Interviewer: The target is a DUF6624 domain-containing protein from Weeksellaceae, possibly a single domain of it: MKKYGYPGKALVGDTLNTAVWYVIQHSELPIIEKYFPLIEQANKKGEVQTRHVAMMKDRMLMYQGKEQIYGTQGAGRLIIDPETHKEEWINFIWPIKNPEKVNELRRSVGIQMPVEEYAKSMEIDYSKKYTIEEIEKLKKKLDLPSIKTF

The starting design is a 68-residue minibinder: MSLAERIKERHRELAEEFGLDPDFGLTFDDGDVVFFMEADDDDGDPDSRTARFYRAFQREVRELLRRR

Predicted starting complex, target first:
């Protein structure tokens, strides 16, 4: 018996807990909101990693139209410039509530990579930082018909 | 085919190539294309499957735009 005293159960349990988190993390907002308290409870029992709780919190905040805490979420959007009618793909880190403390907060939940390095690795232009208000204006640009001639 | 529809098609193809759900990370509604990205559960590892997928998809979208 090499690394684990009871490896099958422990490994299967950890894998199952991560899979449950993964399914909830990638669900629509009502599902995330419904099950987030259970994810928090599982984390207190050591069954869900603290960084995964932080990621789920940020995902909920983003879907709720609020600033995220840990800078774990980004977005890409197809927009249509209302003056030129040119289609443009933009990507960005979703707005962060406290940018000056974000890397300290990330470390506190077990995310070692600074948000700047994360953005660079994902080819997101972090020099372009959006406010929630600016993102809502981008949504209004997307309300333009993609095909005006219909 | 509209640009949004071409993006949807390429996303589905790439997601399946990477072993992901065909609509992983993507939200579509009437003429709207929104792609949500996140730090991977592997501590933001740039070599993870999801990180490679996000980069590949964004490159595909930029290529589709360039061809216009």
């Amino acid at each position: 018996m090499k690394k684990y005293g009871y490896p099958g159960k422990a490994l299967v349990g950890d894998t199952l807990n991560t899979a449950v988190w993964y399914v909830i993390q990638h669900s629509e907002l009502p599902i995330i909101e419904k099950y987030f308290p259970l994810i928090e409870q599982a984390n207190k029992k050591g069954e869900v990693q603290t960084r995964h709780v932080a990621m789920m919190k940020d995902r909920m905040l983003m879907y709720q139209g609020k600033e995220q805490i840990y800078g774990t979420q980004g977005a890409g959007r197809l927009i249509i410039d209302p003056e030129t009618h040119k289609e443009e793909w933009i990507n960005f880190i979703w707005p962060i509530k406290n940018p000056e403390k974000v890397n300290e907060l990330r470390r506190s939940v077990g995310i070692q990579m600074p948000v700047e390095e994360y953005a660079k690795s994902m080819e997101i232009d972090y020099s372009k930082k959006y406010t929630i208000e600016e993102i809502e204006k981008l949504k209004k640009k997307l309300d333009l018909p993609s095909i005006k001639t219909f | 085919m509209s640009l949004a529809e071409r993006i949807k098609e390429r996303h589905r193809e790439l997601a399946e190539e990477f072993g992901l759900d065909p609509d992983f990370g993507l939200t579509f509604d009437d003429g709207d294309v929104v792609f949500f990205m996140e730090a991977d559960d592997d501590d933001g590892d740039p070599d993870s499957r999801t990180a490679r997928f996000y980069r590949a998809f964004q490159r595909e979208v930029r290529e589709l735009l360039r061809r216009r």

How does it sit?

Designer: All structures and binding outcomes here are computed, not measured. The binder's second strand pairs with the target's strand through backbone hydrogen bonds to Gly74, Gly76 and Leu78. Its second helix lies across the target's Trp89, Met122 and Glu123, and an acidic loop between strand and helix reaches toward the target's Arg51, Arg59 and Gln112.

Interviewer: The first candidate has valine in place of Ala39, glutamate in place of Asp43 and glutamate in place of Gln58. What do the original residues touch?

Designer: On the target, Ala39 contacts Thr72 and Tyr118, Asp43 bonds to Gln112's backbone, and Gln58 bonds to Asn91 and Met122's backbone. The candidate comes out behind in the prediction. The bonds to Tyr118, Gln112 and Met122 disappear, and Glu58 sits near the target's Glu123. Charge repulsion may contribute, though no mutation is isolated.

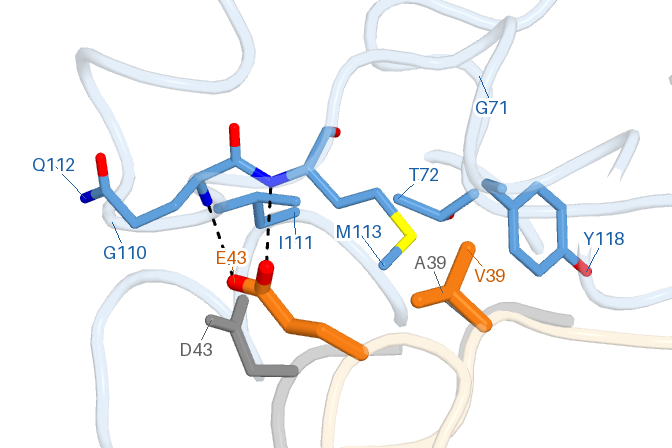
Valine in place of Ala39 and glutamate in place of Asp43 near the target's Thr72, Gln112 and Tyr118, with old side chains gray, new ones orange and target residues blue. Each close-up shows one of several predicted models, with close polar atoms joined by dashes; the discussion ignores those that don't recur across predictions.

Interviewer: What about leucine in place of Phe24, a loop residue resting on the target's His26?

Designer: Predicted binding is essentially unchanged. Leucine rests on the same histidine, so an aromatic ring seems unnecessary. The starting design remains the running best.

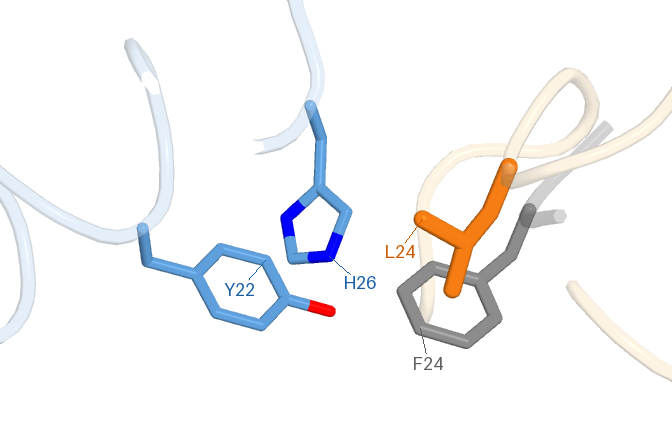
Leucine in place of Phe24, by the target's Tyr22 and His26.

Interviewer: Next come lysine in place of Glu38, glutamate in place of Leu65 and phenylalanine in place of Arg68.

Designer: Glu38 forms a salt bridge with the target's Arg59 and bonds to its Gln25 and His26. At the second helix's far end, Leu65 lies against the target's Trp89, while Arg68 pairs with its Glu87. The predicted loss is large, with no reliable placement of the binder. Plausibly, lysine repels the target's Arg59 and glutamate repels its Glu87, but their shares are unknown.

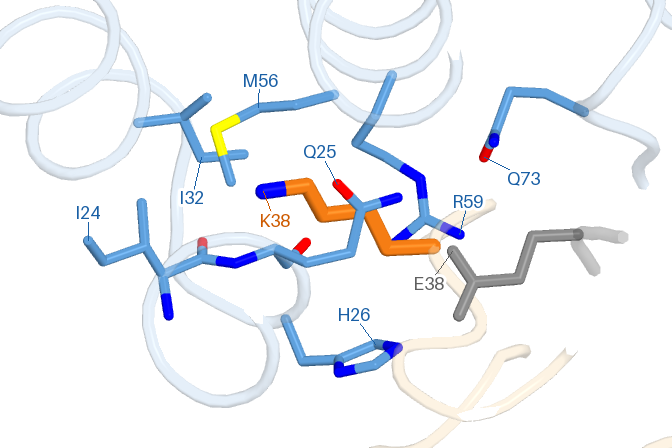
Lysine in place of Glu38, laid onto the earlier pose near the target's Gln25, His26 and Arg59.

Interviewer: And histidine in place of Tyr54, with aspartate in place of Val61?

Designer: These second-helix residues cover the target's Met122 and Trp89, respectively. The candidate scores far below the running best and has no dependable pose. Both mutations add polarity against nonpolar surfaces, and burying aspartate against tryptophan would likely be costly.

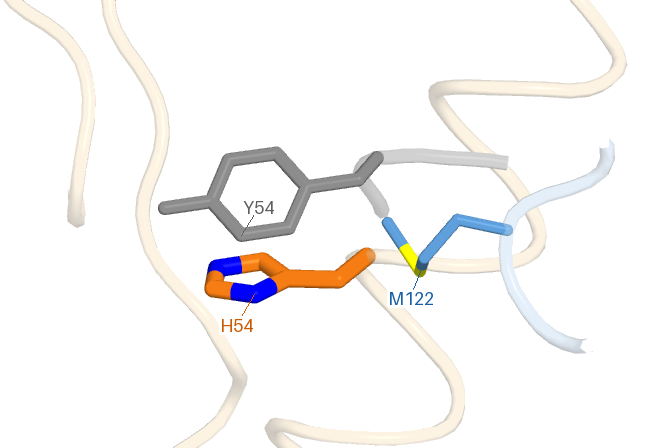
Histidine in place of Tyr54, beside the target's Met122.

Interviewer: What happens with aspartate in place of Gly44, a loop residue that only grazes the target's Met113?

Designer: That gives a predicted gain and becomes the running best. Asp44 hydrogen-bonds to the backbone of the target's Gln112 and Met113, probably anchoring the loop as glycine, without a side chain, cannot. The pose also shifts, bringing the binder's Ile7 onto the target's Trp89.

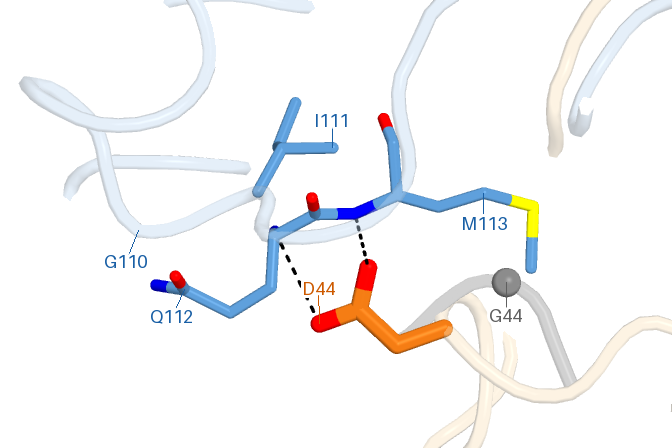
Aspartate in place of Gly44 by the target's Gln112 and Met113, with the old binder laid onto the new pose.

Interviewer: From there, how does serine in place of Glu38 fare alongside lysine in place of Arg62?

Designer: In this pose Glu38 leans on the target's Tyr22, while Arg62 holds its Glu123 by a salt bridge and a bond to the backbone. The pair is predicted to bind more weakly. Ser38 finds no stable partner and Lys62 hardly reaches Glu123, perhaps because lysine lacks arginine's broad hydrogen-bonding group.

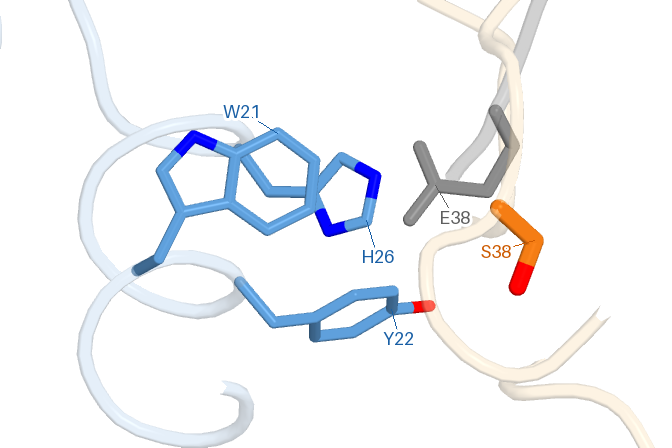
Serine in place of Glu38, near the target's Trp21, Tyr22 and His26.

Interviewer: Suppose serine in place of Glu38, the residue on the target's Tyr22, comes alone.

Designer: It scores level with the running best and is not kept. The pose shifts, and Ser38 bonds to the target's Thr72, Gln73 and Tyr118. This points to Lys62 as the likelier cause of the previous loss.

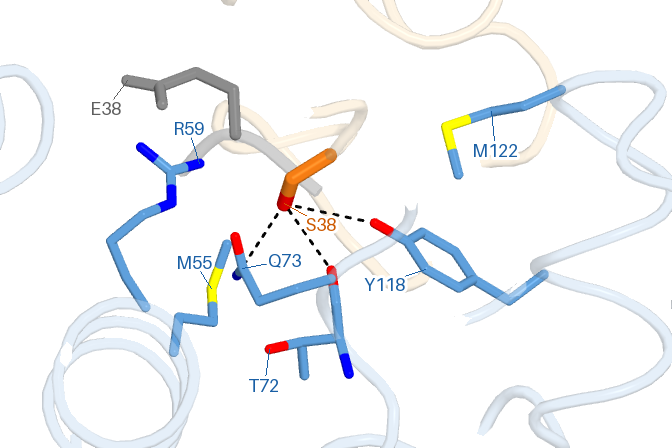
Serine in place of Glu38 near the target's Thr72, Gln73 and Tyr118, with the old binder laid onto the new pose.

Interviewer: What about valine in place of Phe36, in the pairing strand?

Designer: Phe36 currently contacts the target's His26, Arg59 and Gln73. The prediction hardly moves, so phenylalanine stays. Val36 meets the target's Arg59 and Met62, and the strand pairing rearranges, which may offset the smaller side chain.

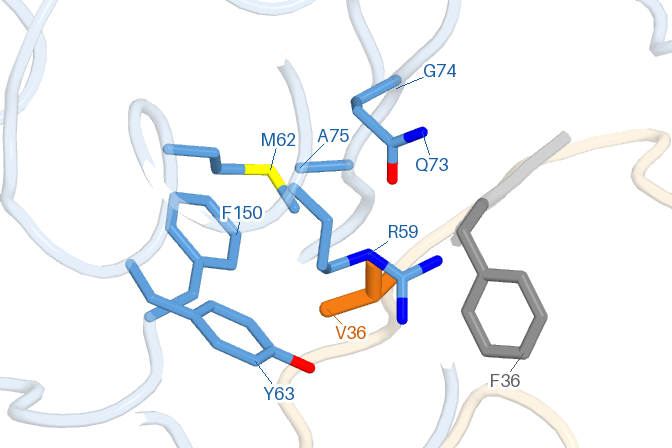
Valine in place of Phe36 near the target's Arg59 and Met62, with the old binder laid onto the new pose.

Interviewer: Now take proline in place of Asp43, valine in place of Arg49 and asparagine in place of Gln58.

Designer: Asp43 skims the target's Arg51, Met55 and Met113, Arg49 has no lasting contact, and Gln58 bonds to the target's Trp89, Asn91 and Glu123. This candidate comes out ahead in the prediction, and all three mutations carry forward. In a shifted pose, Pro43 nestles against the target's Arg51, Met55 and Ile111, Asn58 bonds to its Asn91 and Met122, and Val49 finds no partner. Proline may also stiffen the loop, but the credit belongs to the set.

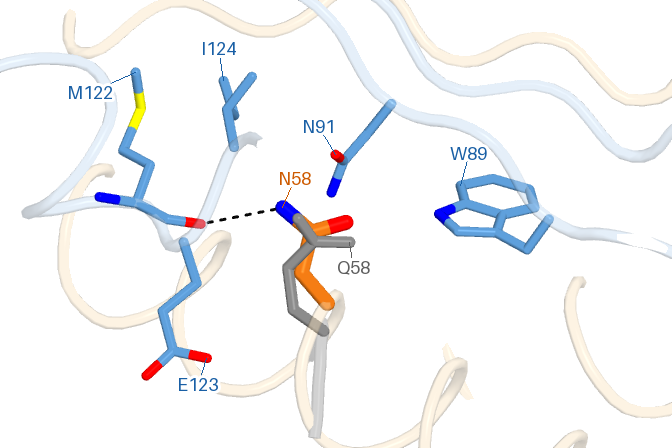
Asparagine in place of Gln58, near the target's Asn91, Met122 and Glu123.

Interviewer: How about phenylalanine in place of Met37?

Designer: Met37 pairs its backbone with the target's Gly74 and fits against its Ala75 and Ile124. Predicted binding is weaker. Phe37 loses that backbone bond and only brushes the target, suggesting that a rigid ring cannot settle where flexible methionine does.

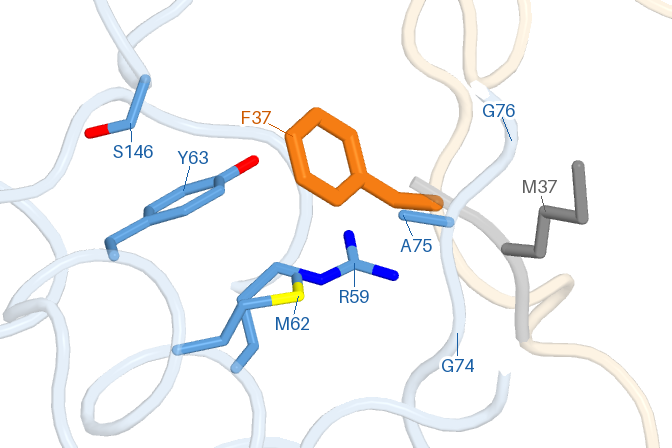
Phenylalanine in place of Met37, near the target's Arg59, Gly74 and Ala75.

Interviewer: The next candidate combines methionine in place of Phe35 with serine in place of Glu38.

Designer: Phe35 pairs with the target's Gly76 and touches its Trp89. Glu38 now bonds to the target's Gln25 and Gln73 and bridges to its Arg59. The combination is predicted to bind more tightly and becomes the running best. Met35 keeps both contacts, Ser38 hydrogen-bonds to that arginine, and the binder's Asp40 picks up the target's Gln25. Serine may leave room for Asp40, but its earlier neutral result comes from a different design, so neither mutation gets sole credit.

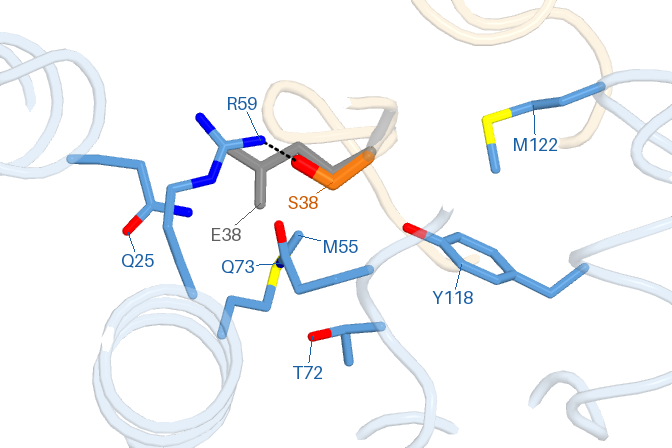
Serine in place of Glu38, near the target's Gln25, Arg59 and Gln73.

Interviewer: What of leucine in place of Met35, leucine in place of Ala51 and alanine in place of Val61?

Designer: Met35 and Val61 both press on the target's Trp89, while Ala51 lightly touches its Ser121 and Met122. Predicted binding is much weaker, and no convincing pose emerges. Both candidates that replace Val61 fare this way, hinting that it matters, though each carries other mutations.

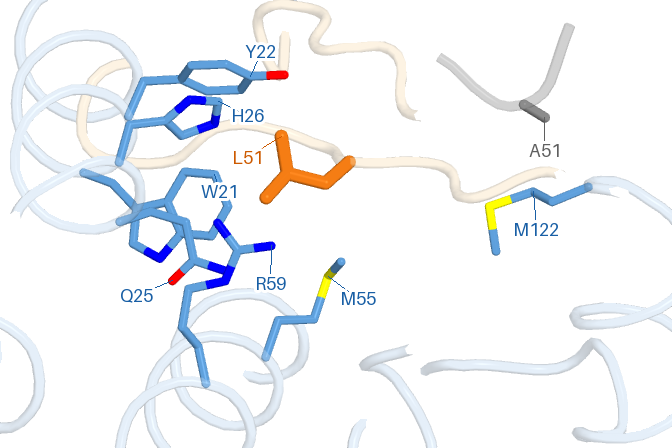
Leucine in place of Ala51, laid onto the earlier pose with the target's Met55, Arg59 and Met122.

Interviewer: And methionine in place of Ala51, at that same light contact?

Designer: There is no clear predicted gain or loss, so alanine stays. Met51 reaches the target's Tyr118 and Met122, but the binder's Asp40 loses the target's Trp21, Gln25 and His26. The changes may cancel.

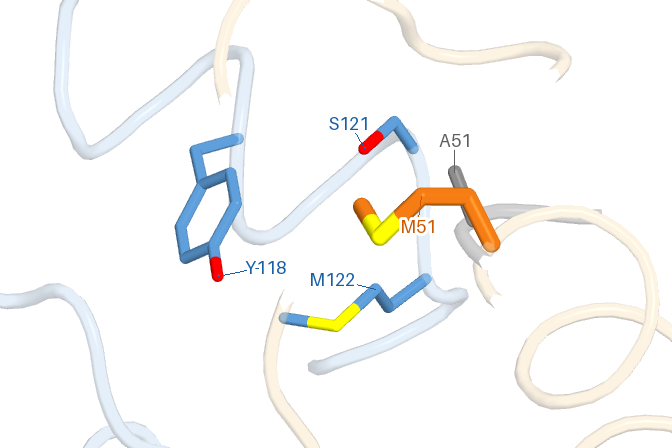
Methionine in place of Ala51, by the target's Tyr118, Ser121 and Met122.

Interviewer: Then comes leucine in place of Met35, with glutamate in place of Asp40.

Designer: Met35 holds the target's Gly76 and Trp89, and Asp40 its Trp21, Gln25 and His26. The candidate scores about even and is set aside. Leu35 preserves methionine's contacts, so it seems unlikely to explain the earlier large loss alone. Glu40 gains a salt bridge to the target's Arg59 but gives up its Gln25, apparently a fair trade.

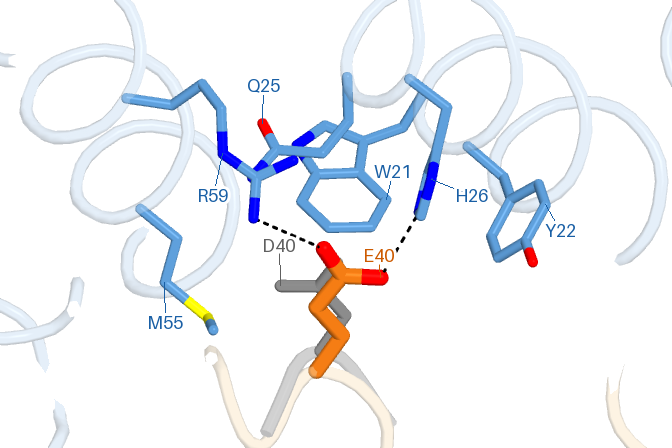
Glutamate in place of Asp40, near the target's Gln25, His26 and Arg59.

Interviewer: What if glutamate in place of Asp40 accompanies glutamate in place of Asp29 and alanine in place of Leu65?

Designer: Besides Asp40's contacts, Asp29 in the first strand touches the target's Pro145, and Leu65 covers its Glu87, Glu88 and Trp89. Predicted binding holds steady, and nothing is kept. Glu40 makes the same trade, Glu29 loses contact and Ala65 scarcely reaches the target. These edge contacts may matter little, unless Glu40 compensates.

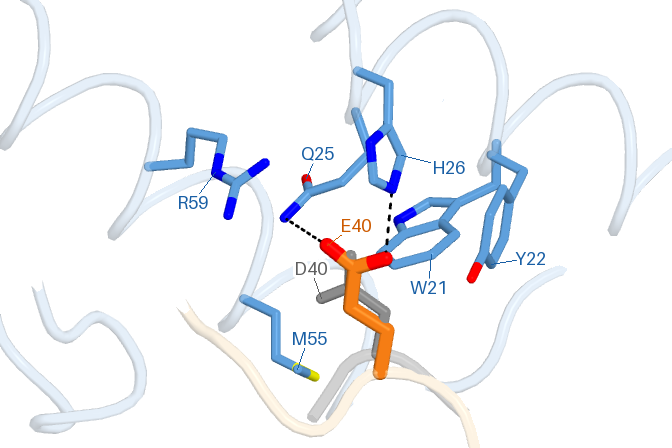
Glutamate in place of Asp40, among the target's Trp21, Met55 and Arg59.

Interviewer: Consider valine in place of Asp41, tyrosine in place of Asp44 and threonine in place of Tyr54.

Designer: Asp41 grazes the target's Leu11 and Val12, and Tyr54 rests on its Met122. Asp44 now bridges to the target's Arg51 as well as bonding to its Gln112 and Met113. The candidate comes out far behind in the prediction. The pose shifts, Val41 meets the target's Thr18 and Tyr22, and Thr54 still touches Met122. Tyr44 stays in contact but loses the salt bridge and backbone bonds, a plausible cause given aspartate's earlier gain.

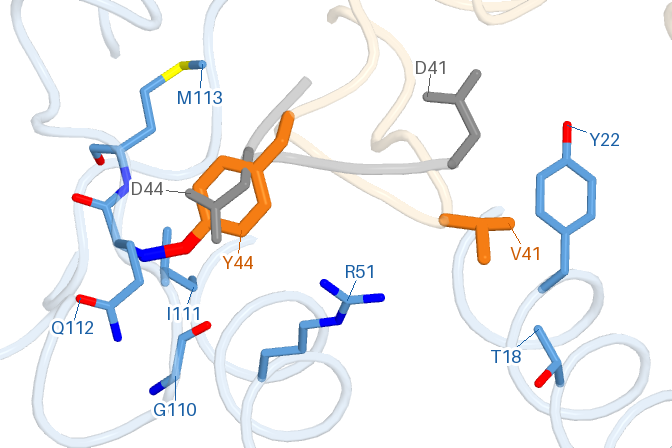
Tyrosine in place of Asp44 and valine in place of Asp41, near the target's Tyr22, Arg51 and Gln112.

Interviewer: How do leucine in place of Ala39, asparagine in place of Asp45 and phenylalanine in place of Tyr54 fare?

Designer: Ala39 touches the target's Tyr118 and bonds to it through its own backbone, Asp45 skims the target's Met113, and Tyr54 covers its Met122. The result is a predicted loss. Asn45 and Phe54 keep similar contacts, whereas Leu39 reaches Met122 but loses the Tyr118 bond. That bond also vanishes in the valine candidate, so bulk here may displace the loop.

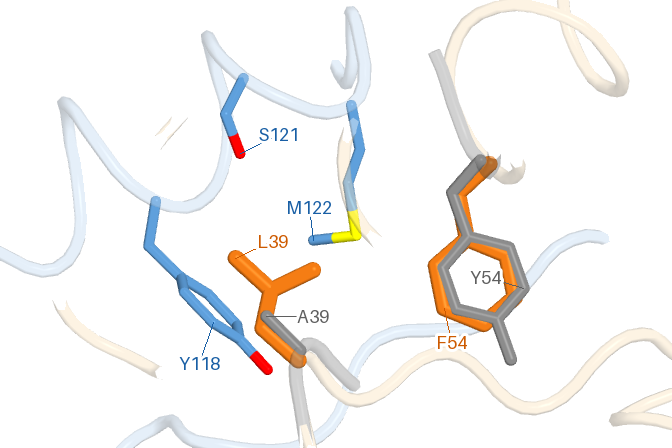
Leucine in place of Ala39 and phenylalanine in place of Tyr54, by the target's Tyr118 and Met122.

Interviewer: What about arginine in place of Thr27 and glycine in place of Ser38?

Designer: Thr27, in the first strand, brushes the target's Thr149, and Ser38 contacts its Arg59 and Gln73. The prediction is much the same, so neither mutation carries forward. Arg27 forms a salt bridge with the target's Glu28, perhaps balancing the hydrogen bond that glycine gives up.

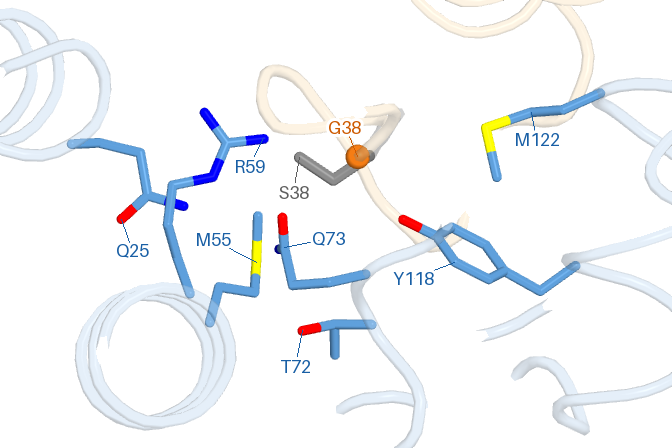
Glycine in place of Ser38, near the target's Arg59 and Gln73.

Interviewer: And glycine in place of Asp29, with leucine in place of Val49?

Designer: Asp29 touches the target's Pro145, and Val49 now touches its Leu11. The candidate scores on a par with the running best. Neither replacement keeps a steady contact, suggesting that both positions contribute little.

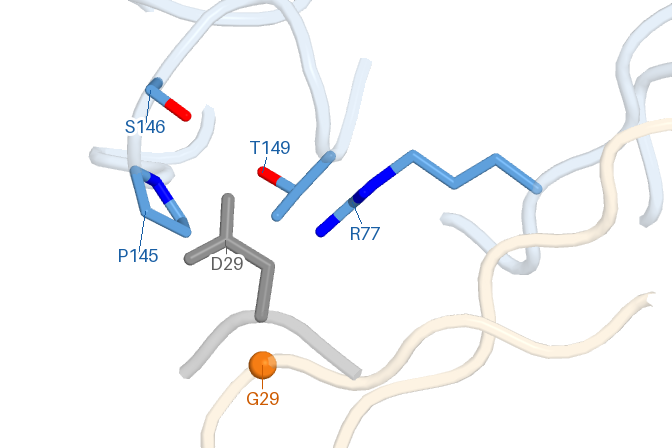
Glycine in place of Asp29, near the target's Arg77 and Pro145.

Interviewer: Which design is best overall?

Designer: The one carrying Met35, Ser38, Pro43, Asp44, Val49 and Asn58. It has a confidently modelled interface and is predicted to bind far more tightly than the start: MSLAERIKERHRELAEEFGLDPDFGLTFDDGDVVMFMSADDDPDDPDSVTARFYRAFNREVRELLRRR

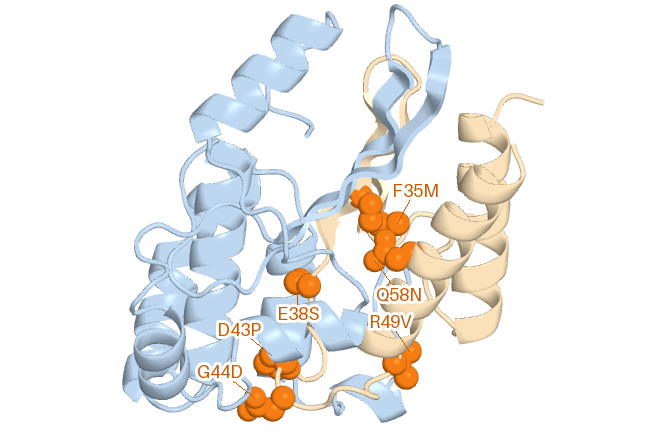
The final complex, with the target pale blue, the binder pale orange and side chains that differ from the start as orange spheres.

Interviewer: So what does this target want from a binder?

Designer: The predictions favor a strand paired with the target's Gly74, Gly76 and Leu78, with flexible methionine at binder position 37. They favor nonpolar cover for the target's Trp89 from positions 35 and 61, and for its Met122 from Tyr54. In the loop, the best-supported choice is Asp44, bonding to the target's Gln112 and Met113 backbone and pairing with its Arg51. Pro43 and Asn58 belong to a favorable set, position 38 accepts a small residue, and position 40 accepts either acid. The target's Glu123 appears to prefer arginine at position 62.

The predictions disfavor phenylalanine at position 37. Less certainly, since these mutations come in groups, they argue against bulk at 39, tyrosine at 44, a smaller or charged residue at 61, and like charges facing the target's Arg59, Glu87 or Glu123.